Substitutions in a minibinder against peptide-methionine (R)-S-oxide reductase

The target is peptide-methionine (R)-S-oxide reductase: MFCSDFSFLFREYWNTKTPGTYHCICCDTPLFESSTKFDSGTGWPSYYQPIGDNVKSKLDLSIIFMPRQEVLCATCDAHLGHVFDDGPPPTGKRYCINSASLKLKPK

The starting binder is: HKNLMANFSKEEKKEVRKIFRMMGKVIDYPPSEEEIEKAFKKIEKKIEKLPFKKAKKRLKEILKRYKEIVAKQ

Every structure and every effect on binding described here is a computational prediction, not a measurement.

1. The first substitution is R21K. In the binder's second helix, R21 forms a salt bridge with target E70, rests against target L72 and sits near the like charge of target K58. The predicted change in binding is a decrease, so the starting design remains the parent sequence. The variant has no reliable placement on the target. Lysine keeps the charge, which suggests that arginine's reach or broad guanidinium group matters.

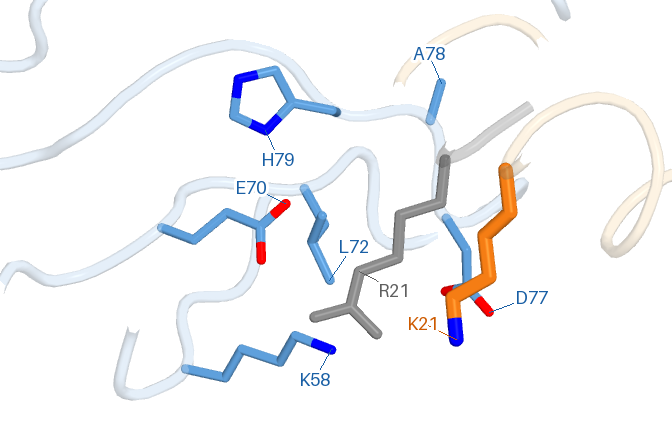
R21K beside target K58, E70 and L72, with the old side chain gray, the new one orange and target residues blue. Dashes in these pictures mark polar contacts in a single prediction; a bond that most other predictions lack is treated as absent in the text.

2. This variant combines F20A, E33K and K46I. Binder F20, in helix 2, packs against target C26, C76 and A78, while E33 and K46, in helix 3, make no steady contact. Under these substitutions, predicted affinity goes down, and none is kept. How the variant docks is uncertain. Losing an aromatic ring from a nonpolar patch is a plausible cause, but this variant cannot separate the three changes.

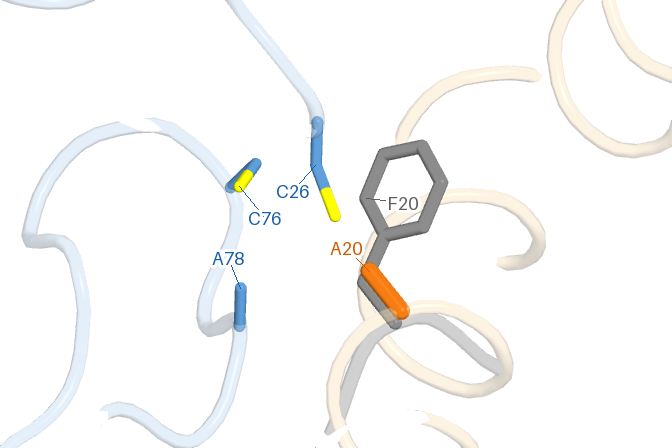
F20A with target C26, C76 and A78.

3. Next, R21K is paired with E33R, replacing the arginine that bridges to target E70 and reversing a helix 3 charge that has no steady target partner. In this variant, the binder's modelled hold on the target is weaker, so the parent sequence stays. No dependable binding geometry emerges. R21K alone is also unfavorable, so it may account for the loss.

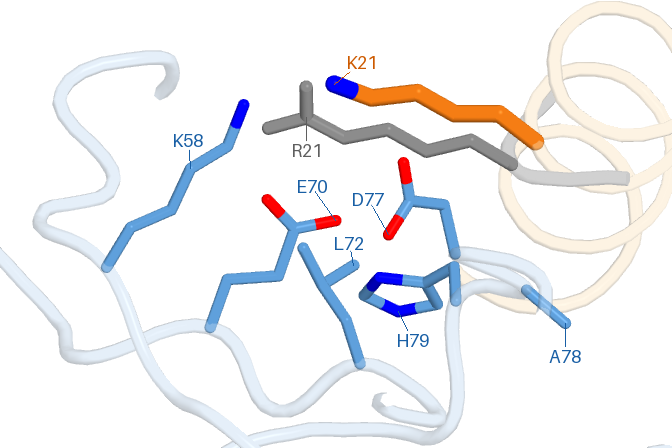
R21K, from the variant that includes E33R, with target K58, E70 and L72.

4. R21S puts a small polar side chain where arginine reaches target E70 and L72. Our model suggests that it hinders recognition of the target, and it is dropped. The new contacts are unresolved, but serine cannot form a salt bridge and is probably too short to cover the target leucine.

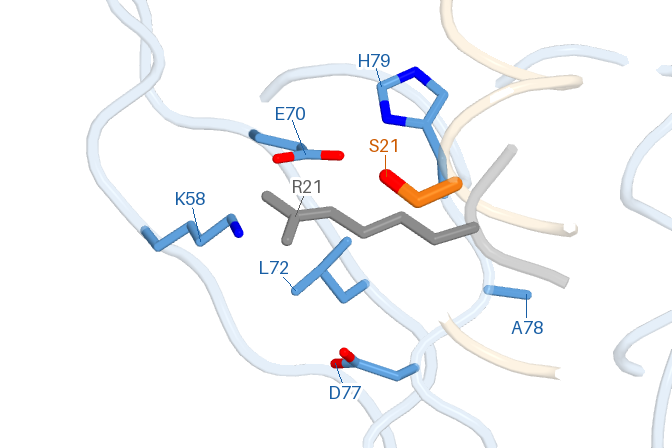
R21S with target K58, E70 and L72.

5. I27M changes a helix 2 residue that lies against target N98. Within the binder, this change increases predicted affinity, and the variant becomes the parent sequence. M27 packs against target F10 and A100 and makes a backbone hydrogen bond to target N98. Methionine is longer and more flexible than isoleucine, which likely lets it reach this nonpolar surface.

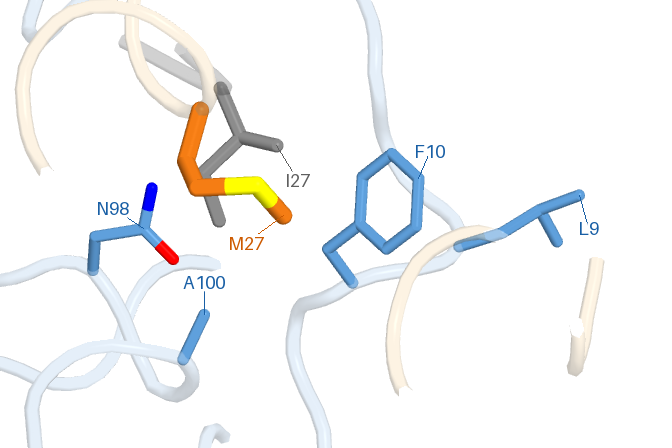
I27M with target L9, F10, N98 and A100.

6. K25Y and V70A come together. Binder K25, in helix 2, leans on target H79, while V70, in helix 4, has no lasting contact. What the pair is predicted to do to binding is weaken it, so both are discarded. The complex is too uncertain to read. Tyrosine may fit poorly beside the histidine, or alanine may loosen the binder's own packing.

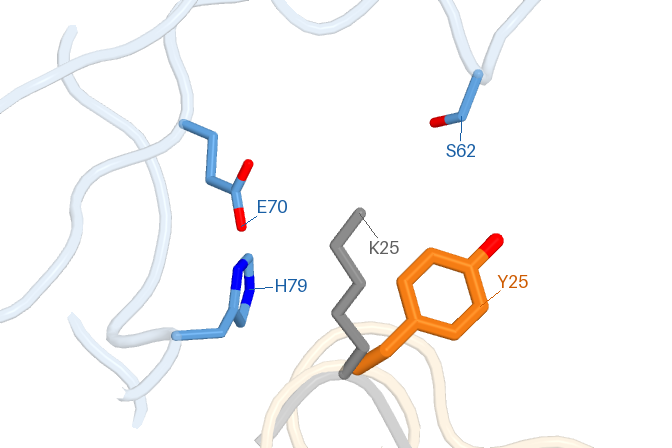
K25Y overlaid on the parent's pose, with target S62, E70 and H79.

7. This variant carries R21L and Y29F, both in helix 2. R21 still contacts target E70 and L72, while Y29 has no steady partner in this parent sequence. The computed change in binding is a large decrease, and neither substitution is kept. The model cannot place the variant with confidence. Leucine cannot pair with target E70, in line with the other R21 replacements, though losing the Y29 hydroxyl could also contribute.

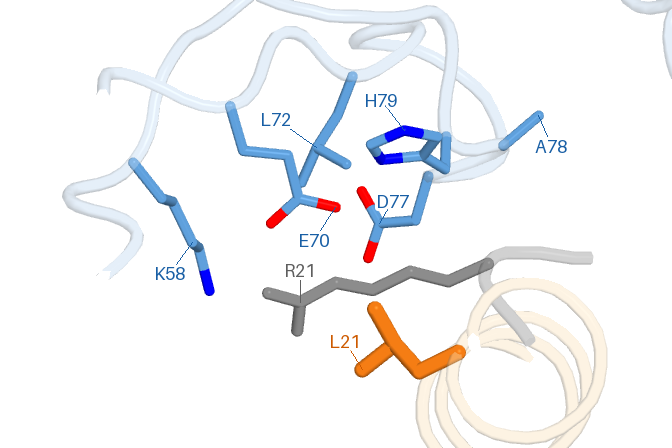
R21L overlaid on the parent's pose, with target K58, E70 and L72.

8. R17N, K25Y and Y66L span two helices. In helix 2, R17 hydrogen bonds to the backbone of target T75 and packs against target C76 and D77, while K25 touches target H79. In helix 4, Y66 covers target I25 and A100. Under these substitutions, expected affinity goes down sharply, and the parent sequence stands. No trustworthy arrangement is found. Disturbing several contact patches at once probably explains the drop, but each substitution's share is unknown.

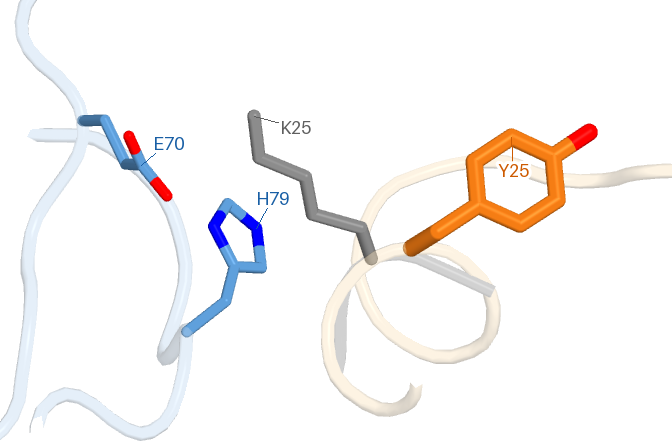
K25Y, from the triple variant, overlaid on the parent's pose with target E70 and H79.

9. F20A now appears alone, removing the ring that lies on target C26, C76 and A78. In this variant, the binder's predicted hold is weaker, so F20 stays. A20 still touches target C26 and A78 but loses C76. Elsewhere, binder D28 gains a salt bridge to target R68, and binder Y29 meets target I63. These gains apparently do not make up for the nonpolar surface that phenylalanine buries.

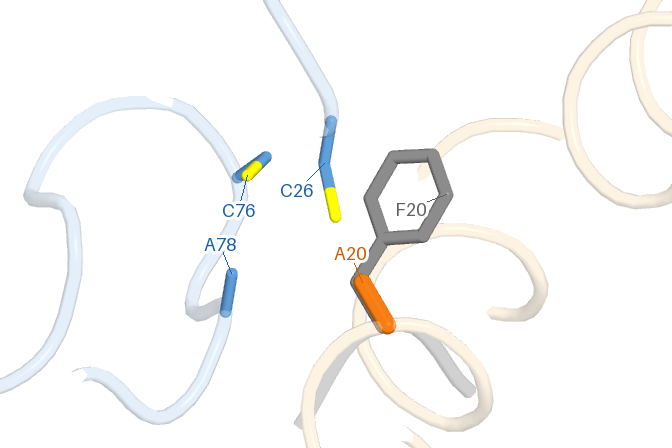
The single substitution F20A with target C26, C76 and A78.

10. P31E replaces a binder loop proline that rests on target F6. Our model suggests that it enhances recognition of the target, and it joins the parent sequence. E31 makes no steady contact in this variant, so the contacts do not explain the gain. A change in loop flexibility is one possibility.

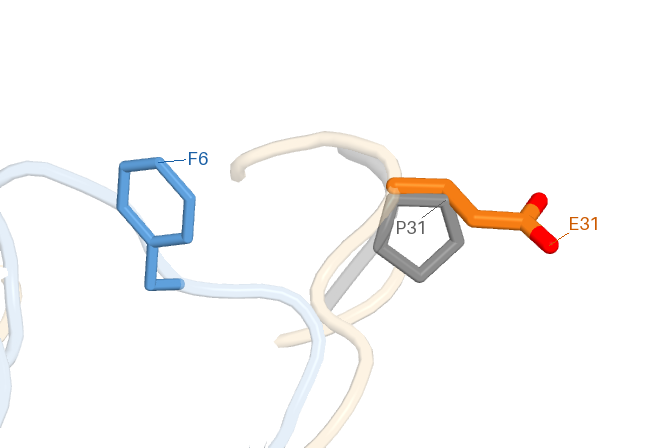
P31E with target F6.

11. R17L and D28Y both alter helix 2. R17 engages target T75, C76 and D77, while D28 packs against target H79 and hydrogen bonds to it. Together, the changes greatly decrease the binder's computed affinity, and neither is carried forward. The docking is unresolved. Both replace a charged contact residue with a less polar one, so either could be responsible.

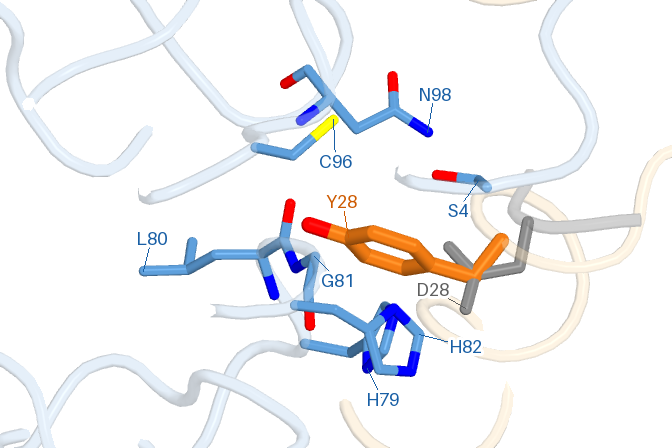
D28Y overlaid on the parent's pose, with target residues including H79, H82 and N98.

12. R17E reverses the charge of the residue that bonds to the target T75 backbone and lies along target C76 and D77. Its predicted effect is to weaken binding severely, so R17 is retained. There is no reliable structure to inspect, but a glutamate side chain cannot donate a hydrogen bond to a backbone carbonyl and would probably repel target D77.

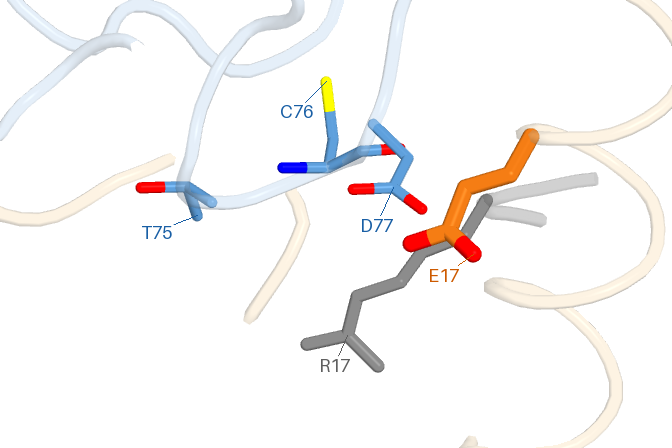
R17E with target T75, C76 and D77.

13. D28Y, on its own, replaces the aspartate that bonds to and packs against target H79. The predicted change in binding is a large decrease, and the parent sequence is unchanged. Y28 keeps both interactions and also touches target H82. Binder I36 gains contact with target F8, and binder Y66 and I69 with target I25, but binder R58 loses its hydrogen bond to the target C26 backbone. The bulky ring may shift the binder into a poorer fit despite the added contacts.

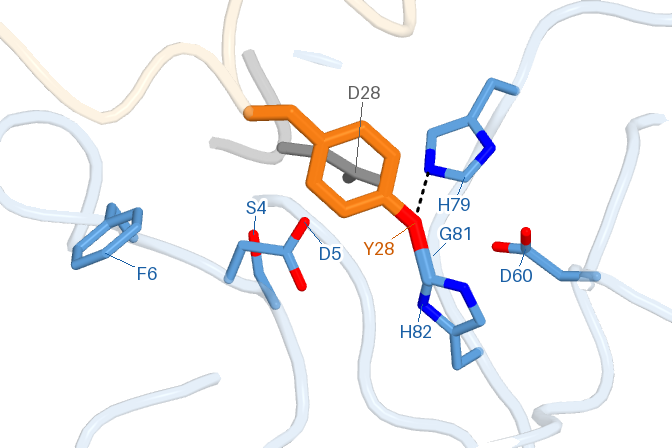
D28Y with target residues including F6, D60, H79 and H82.

14. Y29D changes a tyrosine that, in this parent sequence, packs against target I63 and R68 and hydrogen bonds to the latter. Under Y29D, predicted affinity holds roughly steady, and the substitution is not adopted. D29 forms a salt bridge with target R68, while binder D28 comes near the like charge of target D60. The new ion pair may simply offset that repulsion and the lost packing.

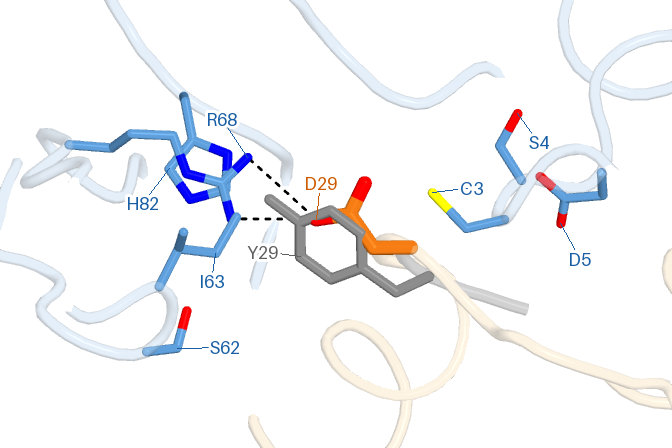
Y29D with target residues including S62, I63, R68 and H82.

15. This variant pairs N3W with R65H. Binder N3, in helix 1, only grazes target T75, and R65, in helix 4, lies against target I25. The binder's modelled hold on the target is stronger, and both substitutions enter the parent sequence. H65 keeps the contact with target I25 and adds a hydrogen bond to the target A100 backbone. W3 has no steady partner, and binder P30 now meets target F6. The histidine's bond is a plausible reason, although neither substitution is tested alone.

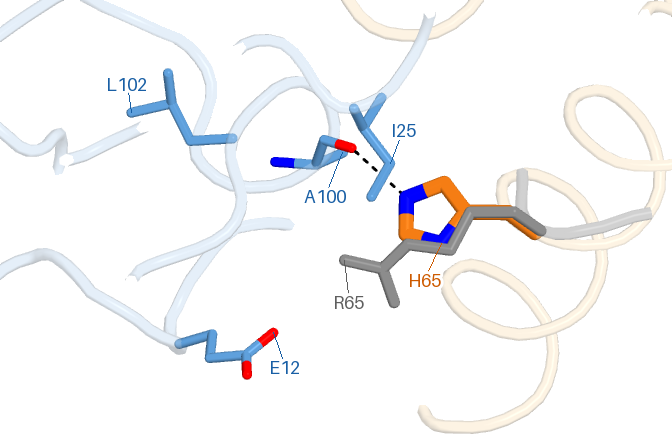
R65H with target E12, I25, A100 and L102.

16. P30G, A39G and I69V each shrink a binder side chain. Loop residue P30 touches target F6, A39 in helix 3 has no steady contact, and I69 in helix 4 sits on target A100. Our model suggests that the combination enhances recognition, and all three are carried forward. V69 contacts target F10 as well as A100, G30 only brushes target F6, and G39 gains no partner. Binder Y29 now hydrogen bonds to target D60 and H82 and packs against target H79, while binder M27 loses its backbone bond to target N98. A freer loop may let Y29 settle there, but the credit cannot be divided.

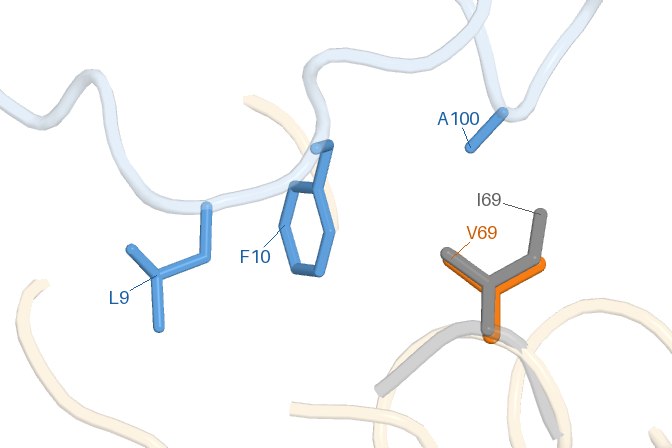
I69V with target L9, F10 and A100.

17. Y29W replaces the tyrosine that bonds to target D60 and H82 and rests against target H79 and H82. This change decreases the binder's predicted affinity, so Y29 stays. W29 touches target S62 instead, while binder D28 gains a hydrogen bond to target N98 and loses contact with target W44. Tryptophan lacks the hydroxyl and is probably too large to sit where tyrosine does.

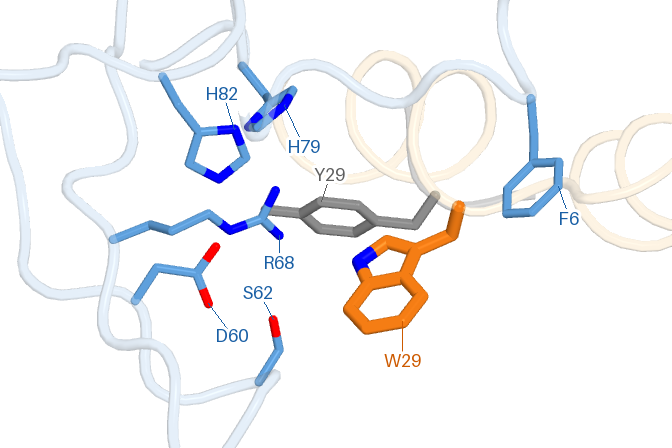
Y29W with target residues including D60, S62, H79 and H82.

The best design is variant 16, which carries N3W, I27M, P30G, P31E, A39G, R65H and I69V. Its interface is modelled with confidence, and it is predicted to bind far better than the starting design.

Its sequence is: HKWLMANFSKEEKKEVRKIFRMMGKVMDYGESEEEIEKGFKKIEKKIEKLPFKKAKKRLKEILKHYKEVVAKQ

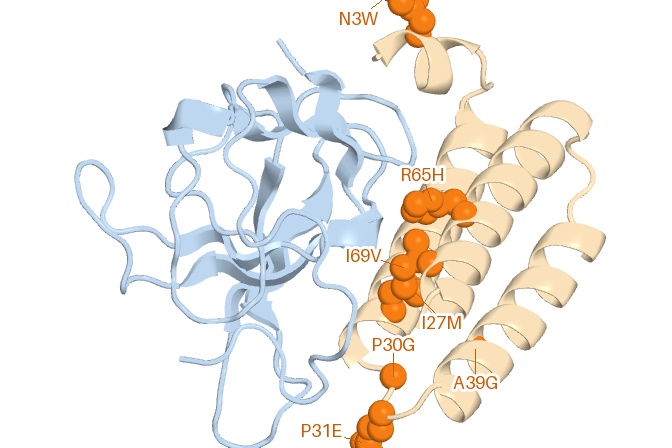
The whole final complex, with the target pale blue, the binder pale orange and side chains that differ from the start as orange spheres.

For this target, the predictions favor an interface carried mainly by binder helices 2 and 4. Helix 2 does best with arginine at 17 for the target T75 backbone, arginine at 21 for target E70, and phenylalanine at 20 over target C26, C76 and A78. A flexible nonpolar methionine at 27 reaches target F10, and a compact aspartate at 28 suits target H79. Tyrosine at 29 bonds to target D60 and H82, although aspartate does about as well in an earlier parent sequence.

In helix 4, the favored design has R58 and H65 hydrogen bonding to the target backbone, with I62, Y66 and V69 covering the surface around target C26, A100 and F10. Support for H65 and V69 comes only from combined substitutions. The predictions also favor glutamate over proline at binder position 31. They argue most strongly against a negative charge at 17 or a bulky tyrosine at 28, and also against alanine at 20, tryptophan at 29 and replacing R21, even with lysine.